# Mutations in a Minibinder for a DUF2716 Domain-Containing Protein

The target is a DUF2716 domain-containing protein from Eubacteriales.

Target sequence: MKIIPQNTENLLWNKLYNEYKFTPKIHGQFEWIKIPNENKTYHKDTPWTDEQEYLINSFLEELVSNEVYAFDWQHDCFLFSPKEYIPFNYEYYDTNRKCNVYFPTYYPNGDYHLFFDPDWNYGIFGNPWKKEIIIMGKILIEKFESNKTNLNIN

Starting binder, 76 residues: GVSRRFMLLVFEGQNLLEAIAKKRGLSPEELEKLLDAFHITADELIDEVNADQSKKAEADRIMKAIVDKLKEIDNQ

Computed backbone of the complex, before any changes:
Amino acid sequence: MKIIPQNTENLLWNKLYNEYKFTPKIHGQFEWIKIPNENKTYHKDTPWTDEQEYLINSFLEELVSNEVYAFDWQHDCFLFSPKEYIPFNYEYYDTNRKCNVYFPTYYPNGDYHLFFDPDWNYGIFGNPWKKEIIIMGKILIEKFESNKTNLNIN
Amino acid sequence: GVSRRFMLLVFEGQNLLEAIAKKRGLSPEELEKLLDAFHITADELIDEVNADQSKKAEADRIMKAIVDKLKEIDNQ
């Protein structure tokens, strides 16, 4: 995985804000994101387990041929391949920037976590305050629907 | 943006308010009012830090003070 360049990050945030109507305010928001593609919202009170995180990653590994963006609203944003075996809650120290770098989990534990492929066909969008996970893309939704028991979602 | 610690403190504060509401028998409406006030404060601090990065440490201190008070209330 790699941290994305600032100009690329800005372009992608602009699309999220302007086309997806991403609204990160915590208070008073009924609809914090408006996804134009087919999507479904799940409520998840508790973080995914390691096994559930790997299961979700396997859905993206099957559906996405290249790479996926991993966006954290207030922190670093990444480009990664689902075929990479990135440890759950991966964190490292960046000696060049003199700060800790934090790779987001599919569960939004502590911030908005937004995952999407470069073509905007599939996405996993998490809101920690509402405890909502929104899945974008018909086939990805079907993967979640078929695995509701294993993912402990309704 | 705000620190990771700040965002984790906001999440912890929300969980504490929910726990306090359950222990004290607050109605859903009473809990909602407490969460609204807490979330408004969090949003304001986030906006301040995003506009002026020198505010980051102050925002951390303010949110920590709020969460510490909630911990004391939860323990009473």
């Amino acid at each position: 995985m790699k941290i994305i360049p600032q100009n690329t990050e800005n372009l992608l945030w602009n699309k999220l804000y302007n086309e997806y109507k991403f609204t990160p305010k915590i208070h008073g928001q009924f609809e914090w994101i408006k996804i134009p593609n087919e999507n479904k919202t799940y409520h998840k009170d508790t973080p995914w387990t390691d096994e559930q995180e790997y299961l979700i990653n396997s859905f993206l590994e099957e559906l996405v041929s290249n790479e996926v963006y991993a966006f954290d609203w207030q922190h670093d944003c990444f480009l990664f391949s689902p075929k990479e075996y990135i440890p759950f809650n991966y964190e490292y120290y960046d000696t060049n920037r003199k700060c800790n770098v934090y790779f987001p989990t599919y569960y939004p534990n502590g911030d908005y976590h937004l995952f999407f492929d470069p073509d905007w066909n599939y996405g996993i969008f998490g809101n920690p305050w509402k405890k909502e996970i929104i899945i974008m893309g018909k086939i990805l939704i079907e993967k979640f629907e078929s695995n509701k028991t294993n993912l402990n979602i309704n | 943006g705000v620190s990771r610690r700040f965002m984790l403190l906001v999440f912890e504060g929300q969980n504490l308010l929910e726990a306090i509401a359950k222990k004290r028998g607050l109605s859903p409406e009473e809990l909602e009012k407490l969460l609204d006030a807490f979330h408004i404060t969090a949003d304001e601090l986030i906006d301040e830090v995003n506009a002026d990065q020198s505010k980051k440490a102050e925002a951390d201190r303010i949110m920590k003070a709020i969460v510490d008070k909630l911990k004391e209330i939860d323990n009473q």

Every structure and outcome below is computed by a prediction model rather than measured, so whether any of these designs really binds is unknown.

## A42→I

Would A42→I, a mutation in the middle of the binder's helix 2, be considered an affinity-maturing change?

Result: No, it is predicted to erode affinity, and by a large margin, so the starting sequence remains the best design so far. A42 only grazes the target's I26, whereas I42 presses against it more fully. More contact does not help here. A plausible reason is size: the bulkier side chain may crowd the space between helix 2 and the target.

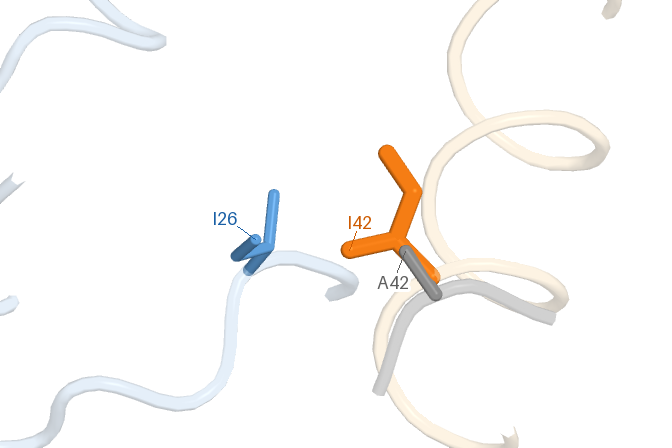
Close-up of A42→I beside the target's I26, with the old side chain in gray, the new one in orange and target residues in blue. Only one of the repeated predictions is pictured each time, with dashes for its possible hydrogen bonds; the text goes by what most predictions agree on, which may be fewer bonds.

## R4→Y

If R4→Y, at the start of the binder's helix 1, were the only difference from the best design so far, would binding remain the same?

Result: No, predicted binding would decrease, a plain step down, and R4 stays. Both side chains touch the target's H75 and Y102, and the binder's backbone at this position keeps its hydrogen bond to H75. R4 also hydrogen-bonds to Y102 itself, while Y4 bonds to that residue's backbone instead. The contacts differ little; the loss of arginine's positive charge may contribute.

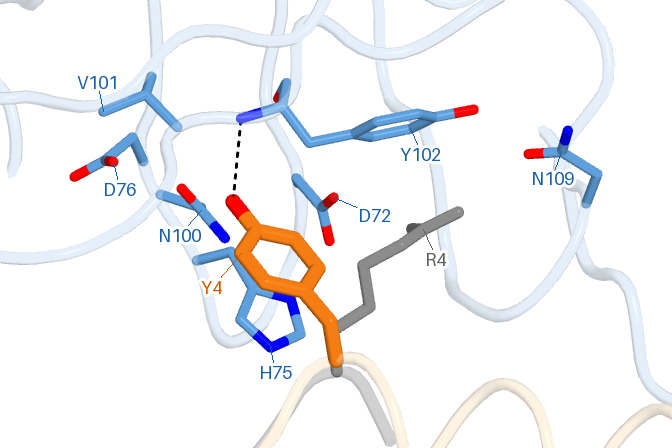
Close-up of R4→Y with the target's D72, H75, D76, N100, V101, Y102 and N109.

## V2→Y with R4→H

How does the pair V2→Y and R4→H, in the binder's first loop and at the start of helix 1, alter the way the binder recognises the target?

Result: Predicted recognition worsens greatly, and neither mutation is kept. In the best design so far, V2 hydrogen-bonds through its backbone to the target's Q74 and H75 and rests against Q74, while R4 engages H75 and Y102. For this candidate the model cannot place the binder reliably, so there are no new contacts to compare. The shares of the two mutations cannot be separated.

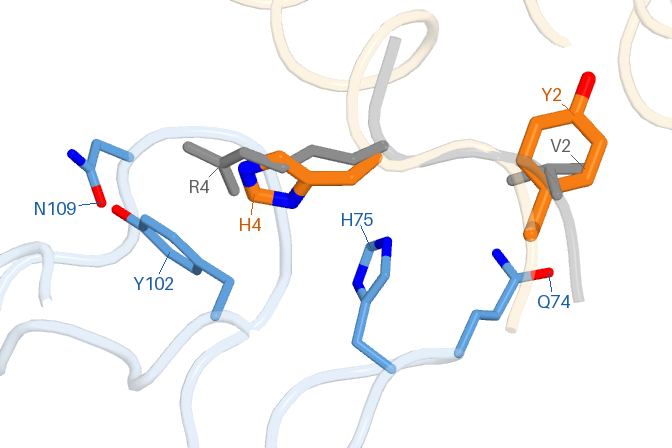
Close-up of V2→Y and R4→H with the target's Q74, H75, Y102 and N109.

## G1→R with F11→L

Does the variant with G1→R, at the tip of the first loop, and F11→L, in helix 1, hold on to the target more tightly?

Result: Seemingly yes; the predicted gain is large, and both mutations carry forward into a new best design so far. G1 scarcely meets Q74. R1 forms salt bridges with the target's E9 and D76, lies against Q74 and H75, and hydrogen-bonds to the backbone of H75. L11 keeps F11's contact with W129 but gives up the one with P128. The new positive charge facing two acids probably helps, though the pair is tried together and the credit stays shared.

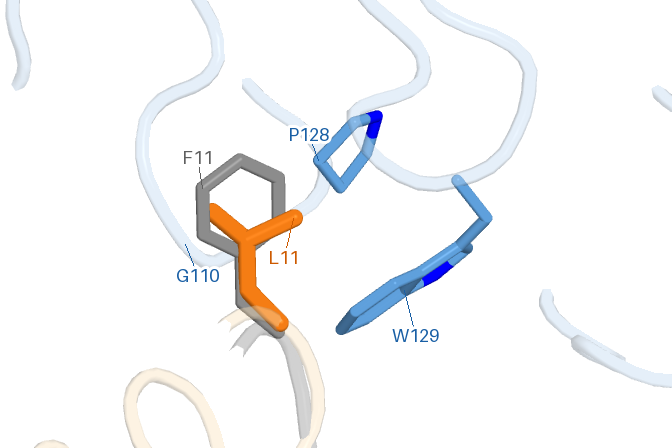
Close-up of F11→L with the target's G110, P128 and W129.

## M7→H with L8→H

Would M7→H and L8→H, neighbours in helix 1, be considered an affinity-maturing change?

Result: No, together they are predicted to erode affinity severely, and M7 and L8 remain. M7 lies against the target's W73, D111 and W129. H7 keeps W73 and D111, adds G110 and a hydrogen bond to D111, but leaves W129. Position 8 skims N109 and G110 either way. Elsewhere, N50 gains a hydrogen bond to Q74, while V2 loses contacts with Q74 and H75 and I46 loses W73. Histidine is more polar than methionine or leucine, which may suit this surface less well.

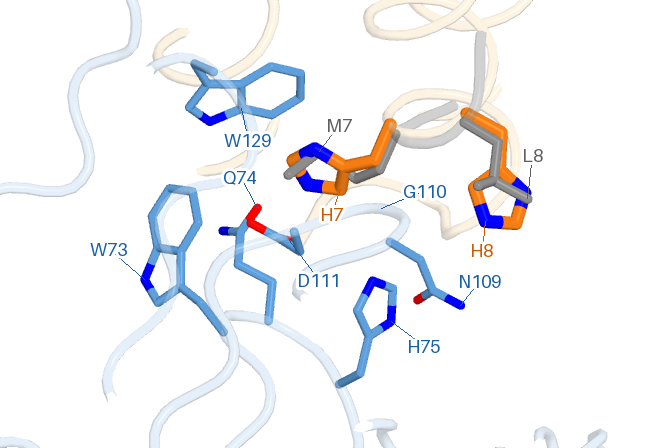
Close-up of M7→H and L8→H with the target's W73, Q74, H75, N109, G110, D111 and W129.

## N50→D

If N50→D, towards the end of helix 2, were the only difference from the best design so far, would binding remain the same?

Result: No, predicted binding would decrease by a large amount, and N50 is retained. N50 lightly touches the target's W73 and Q74; D50 reaches only Q74, just as lightly. Further off, V2 loses its backbone hydrogen bond to H75 and I46 loses W73. The two side chains are nearly the same size, so the added negative charge is the likelier cause.

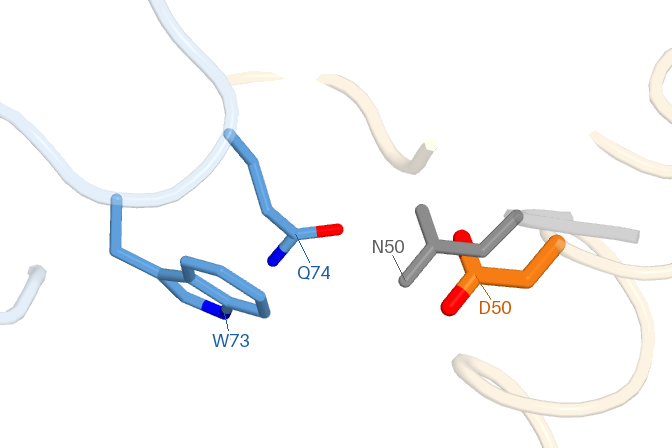
Close-up of N50→D with the target's W73 and Q74.

## R4→Y with D43→Y

How do R4→Y, in helix 1, and D43→Y, in helix 2, alter the way the binder recognises the target?

Result: Predicted recognition worsens greatly, and the best design so far keeps R4 and D43. Y4 preserves the contacts with H75 and Y102. D43 touches the target's K25 and I26 and hydrogen-bonds through its side chain to the backbone of I26 and H27; Y43 turns to K25, W73 and a hydrogen bond with W129. M7, L11 and N15 gain contacts, but V2 loses its bond to Q74 and D36 loses H27. Losing the acidic group that meets the I26–H27 backbone may be costly, although R4→Y is also in play.

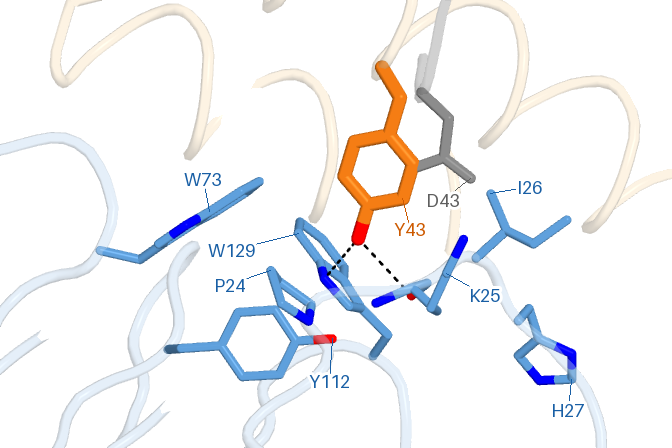
Close-up of D43→Y with the target's P24, K25, I26, H27, W73, Y112 and W129.

## R1→N

Does the R1→N variant, changed at the binder's first residue, hold on to the target more tightly?

Result: Seemingly not; its predicted grip loosens greatly, and R1 stays. R1 has salt bridges to the target's E9 and D76 and a hydrogen bond to the backbone of H75. N1 has only Q74, which it touches and whose backbone it hydrogen-bonds. V2 also lets go of Q74, and M7 of W73. Asparagine carries no charge to pair with the two acids, a likely reason for the drop. As the sole mutation, it shows that R1 matters to this prediction.

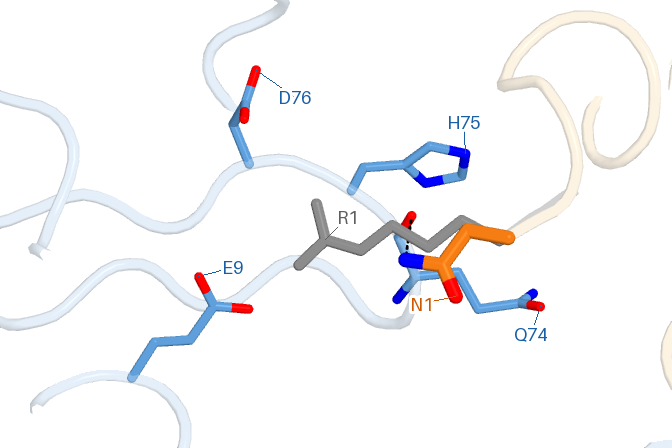
Close-up of R1→N with the target's E9, Q74, H75 and D76.

## I46→K

Would I46→K, in helix 2, be considered an affinity-maturing change?

Result: No, it is predicted to erode affinity by a wide margin, and I46 remains. I46 rests its greasy side chain against the target's W73. With K46 the model finds no arrangement it trusts, so the new contacts cannot be read. Putting a charged side chain where a hydrophobic one meets tryptophan is a reasonable suspect.

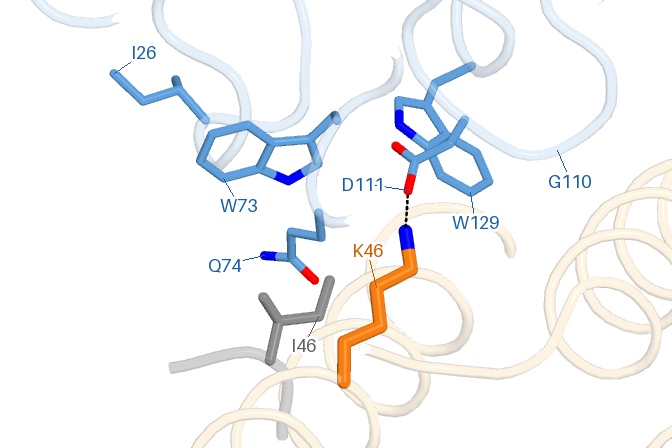
Close-up of I46→K with the target's I26, W73, Q74, G110, D111 and W129.

## R1→K with V10→A

If R1→K, in the first loop, and V10→A, in helix 1, were the only differences from the best design so far, would binding remain the same?

Result: No, predicted binding would increase, a plain improvement, and both mutations join the best design so far. K1 keeps the salt bridge to the target's E9 and the contact with Q74, but gives up D76 and H75. A10 still touches W129 with a smaller side chain. L11 now also reaches G110 and P128, and N15 hydrogen-bonds to K131, while M7 leaves W73. The smaller A10 may let helix 1 settle closer, but nothing here separates it from K1.

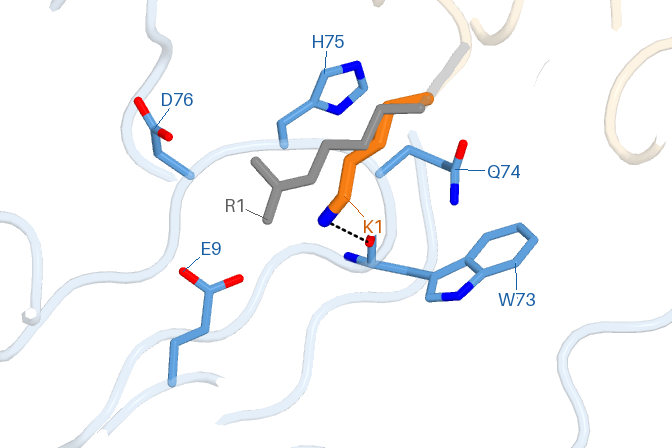
Close-up of R1→K with the target's E9, W73, Q74, H75 and D76.

## Q14→L

How does Q14→L, in helix 1, alter the way the binder recognises the target?

Result: Predicted recognition worsens greatly, and Q14 is kept. Q14 lies against the target's W129 and hydrogen-bonds through its side chain to that residue's backbone. L14 merely skims W129. V2 also loses its bond to H75, and E18 its salt bridge with K131. Leucine's side chain cannot hydrogen-bond, which probably accounts for part of the loss.

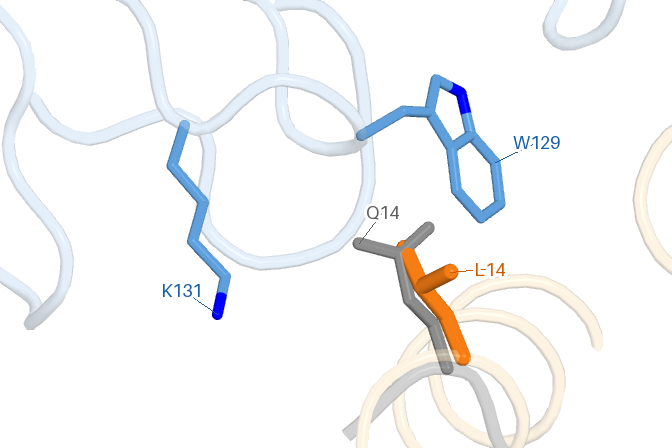
Close-up of Q14→L with the target's W129 and K131.

## L11→Y with D43→E

Does the variant with L11→Y, in helix 1, and D43→E, in helix 2, hold on to the target more tightly?

Result: Seemingly not; its predicted grip loosens greatly, and L11 and D43 stay. L11 touches the target's G110, P128 and W129. Y11 gains a hydrogen bond to Y107 and contacts with N109 and K131, but loses W129. E43 retains the hydrogen bonds to the backbone of I26 and H27, yet no longer touches K25. V2 loses its bond to Q74, and I46 loses W73. Tyrosine's larger size may push helix 1 off its best fit, though D43→E could share the blame.

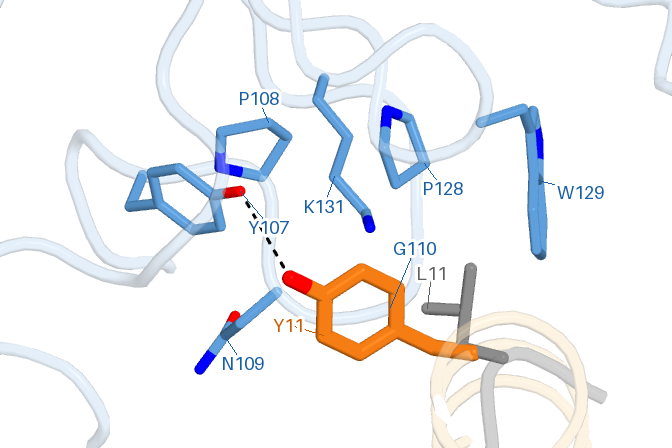
Close-up of L11→Y with the target's Y107, P108, N109, G110, P128, W129 and K131.

## S3→N with Q14→V

Would S3→N, in the first loop, and Q14→V, in helix 1, be considered an affinity-maturing change?

Result: No, the pair is predicted to erode affinity severely, and S3 and Q14 remain. Position 3 grazes the target's H75 before and after. V14 still touches W129, but the hydrogen bond from Q14's side chain to the W129 backbone is gone. Valine has no polar group to replace it, a likely contributor, in keeping with the drop seen for Q14→L alone.

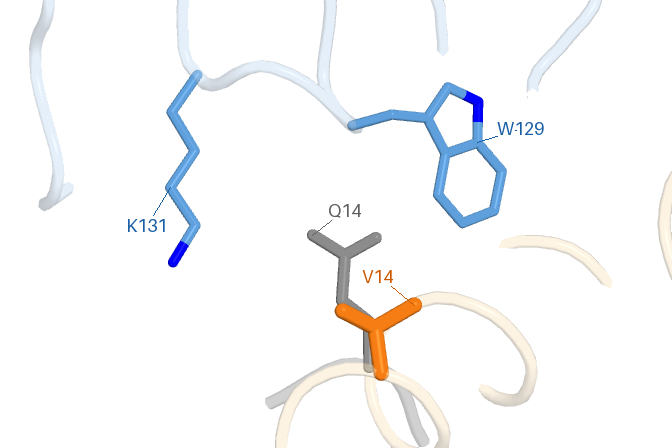
Close-up of Q14→V with the target's W129 and K131.

## A10→W with L11→Y

If A10→W and L11→Y, side by side in helix 1, were the only differences from the best design so far, would binding remain the same?

Result: No, predicted binding would decrease by a large amount, and A10 and L11 stay. Locally little is lost: W10 still meets the target's W129, and Y11 still meets G110, P128 and W129. M7 even gains W73 and Q74. Over on helix 2, however, D36 and H39 lose H27, and D43 loses its hydrogen bond to the I26 backbone. Two bulky aromatic side chains may wedge the binder away from that loop.

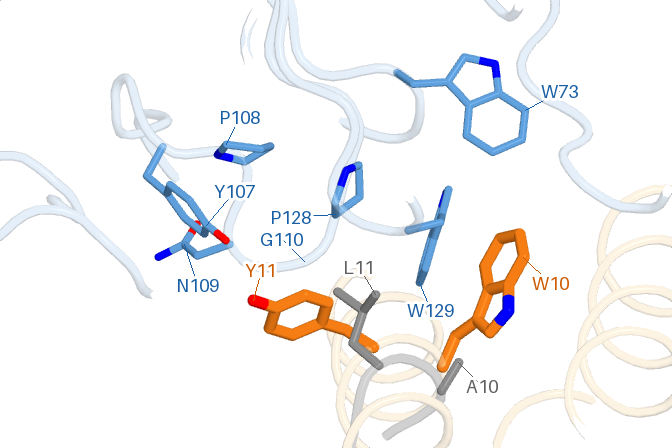
Close-up of A10→W and L11→Y with the target's W73, Y107, P108, N109, G110, P128 and W129.

## D74→N

How does D74→N, near the end of helix 3, alter the way the binder recognises the target?

Result: Predicted recognition improves, a plain gain, and N74 enters the best design so far. Neither D74 nor N74 has a lasting contact with the target, so the interface does not explain the result. The mutation removes a negative charge, but how that would help is unclear.

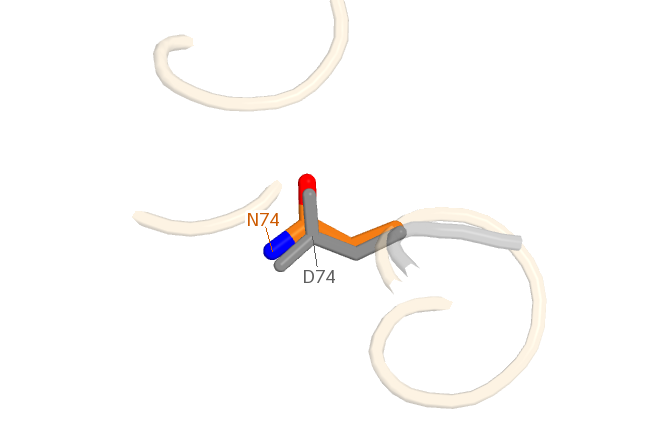
Close-up of D74→N, with no target residue close enough to be drawn.

## D36→N

Does the D36→N variant, changed near the start of helix 2, hold on to the target more tightly?

Result: Seemingly not; its predicted grip stays similar, and the best design so far keeps D36. Both side chains lie against the target's H27. They are close in size, and the unchanged outcome suggests that the negative charge of D36 matters little at this spot.

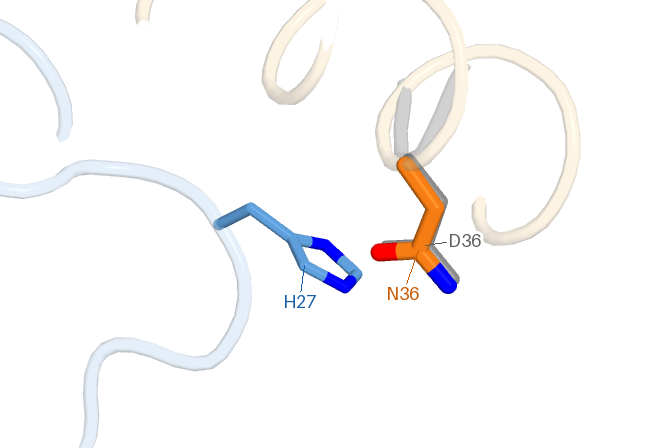
Close-up of D36→N with the target's H27.

## L11→R

Would L11→R, in helix 1, be considered an affinity-maturing change?

Result: No, it is predicted to erode affinity by a wide margin, and L11 is retained. L11 touches the target's G110, P128 and W129; R11 keeps only P128. A long, charged side chain probably suits this largely nonpolar patch poorly. Being the only mutation, it ties the loss to position 11.

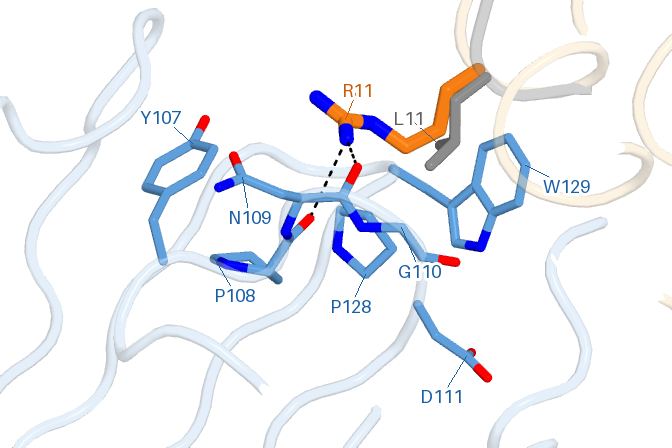
Close-up of L11→R with the target's Y107, P108, N109, G110, D111, P128 and W129.

## K1→M with F38→K

If K1→M, in the first loop, and F38→K, in helix 2, were the only differences from the best design so far, would binding remain the same?

Result: No, predicted binding would decrease greatly, and K1 and F38 stay. K1 has a salt bridge with the target's E9, touches Q74 and hydrogen-bonds to the backbone of H75; F38 lightly brushes W129. The model offers no dependable placement for the changed binder, so its contacts are unknown. Methionine cannot form a salt bridge with E9, a probable part of the loss, but F38→K may weigh as much.

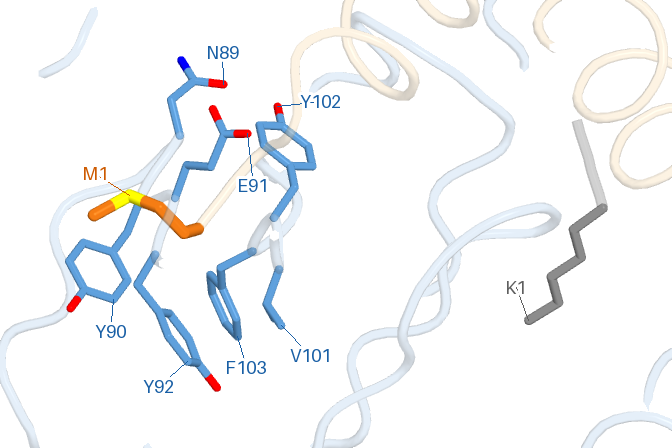
Close-up of K1→M, with the variant laid onto the earlier design's pose and the target's N89, Y90, E91, Y92, V101, Y102 and F103 drawn.

## The overall best design

Which candidate finishes ahead? The one carrying G1→K, V10→A, F11→L and D74→N, which is predicted to be far better than the starting design.

Final sequence: KVSRRFMLLALEGQNLLEAIAKKRGLSPEELEKLLDAFHITADELIDEVNADQSKKAEADRIMKAIVDKLKEINNQ

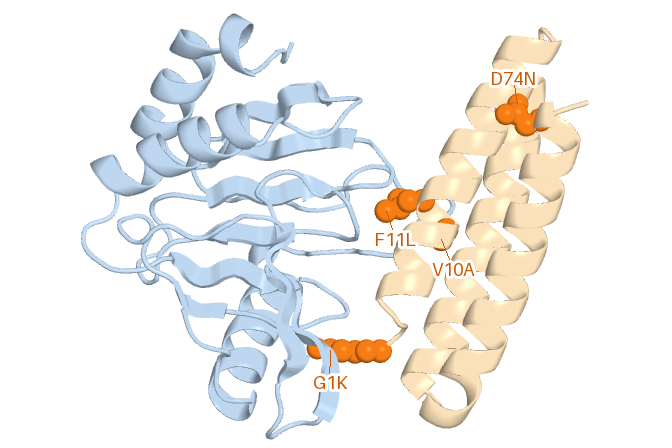
The whole final complex, with the target in pale blue, the binder in pale orange and the side chains that differ from the start as orange spheres.

## What does this target want from a binder?

At position 1, the predictions favor a positive charge facing the target's E9. Arginine and lysine both appear in improved designs, and asparagine alone costs a great deal. Next to it, the backbone of V2 and the side chain of R4 hold Q74, H75 and Y102; tyrosine at position 4 is predicted to be worse.

Along helix 1, the favored surface for G110, P128 and W129 is compact and nonpolar: leucine at 11 and, less certainly, alanine at 10. Arginine at 11 is clearly disfavored, and aromatic residues at 10 and 11 fare badly, though only in combinations. Position 14 calls for glutamine, whose side chain can bond to the W129 backbone; leucine alone fails there, and valine fails alongside S3→N. E18 pairs with K131 but is never varied.

On helix 2, the predictions favor a small residue at 42, a hydrophobic one at 46 against W73, and an uncharged asparagine at 50. Aspartate at 43 suits the K25–H27 loop, though its replacements are tested only with other mutations. Position 36 tolerates either aspartate or asparagine.

The habits to avoid are adding bulk where the fit is already close, placing charge against W73 or W129, and giving up a side chain that pairs with E9 or the W129 backbone. D74→N adds a caution: a predicted gain can arise away from the interface, with no contact to explain it.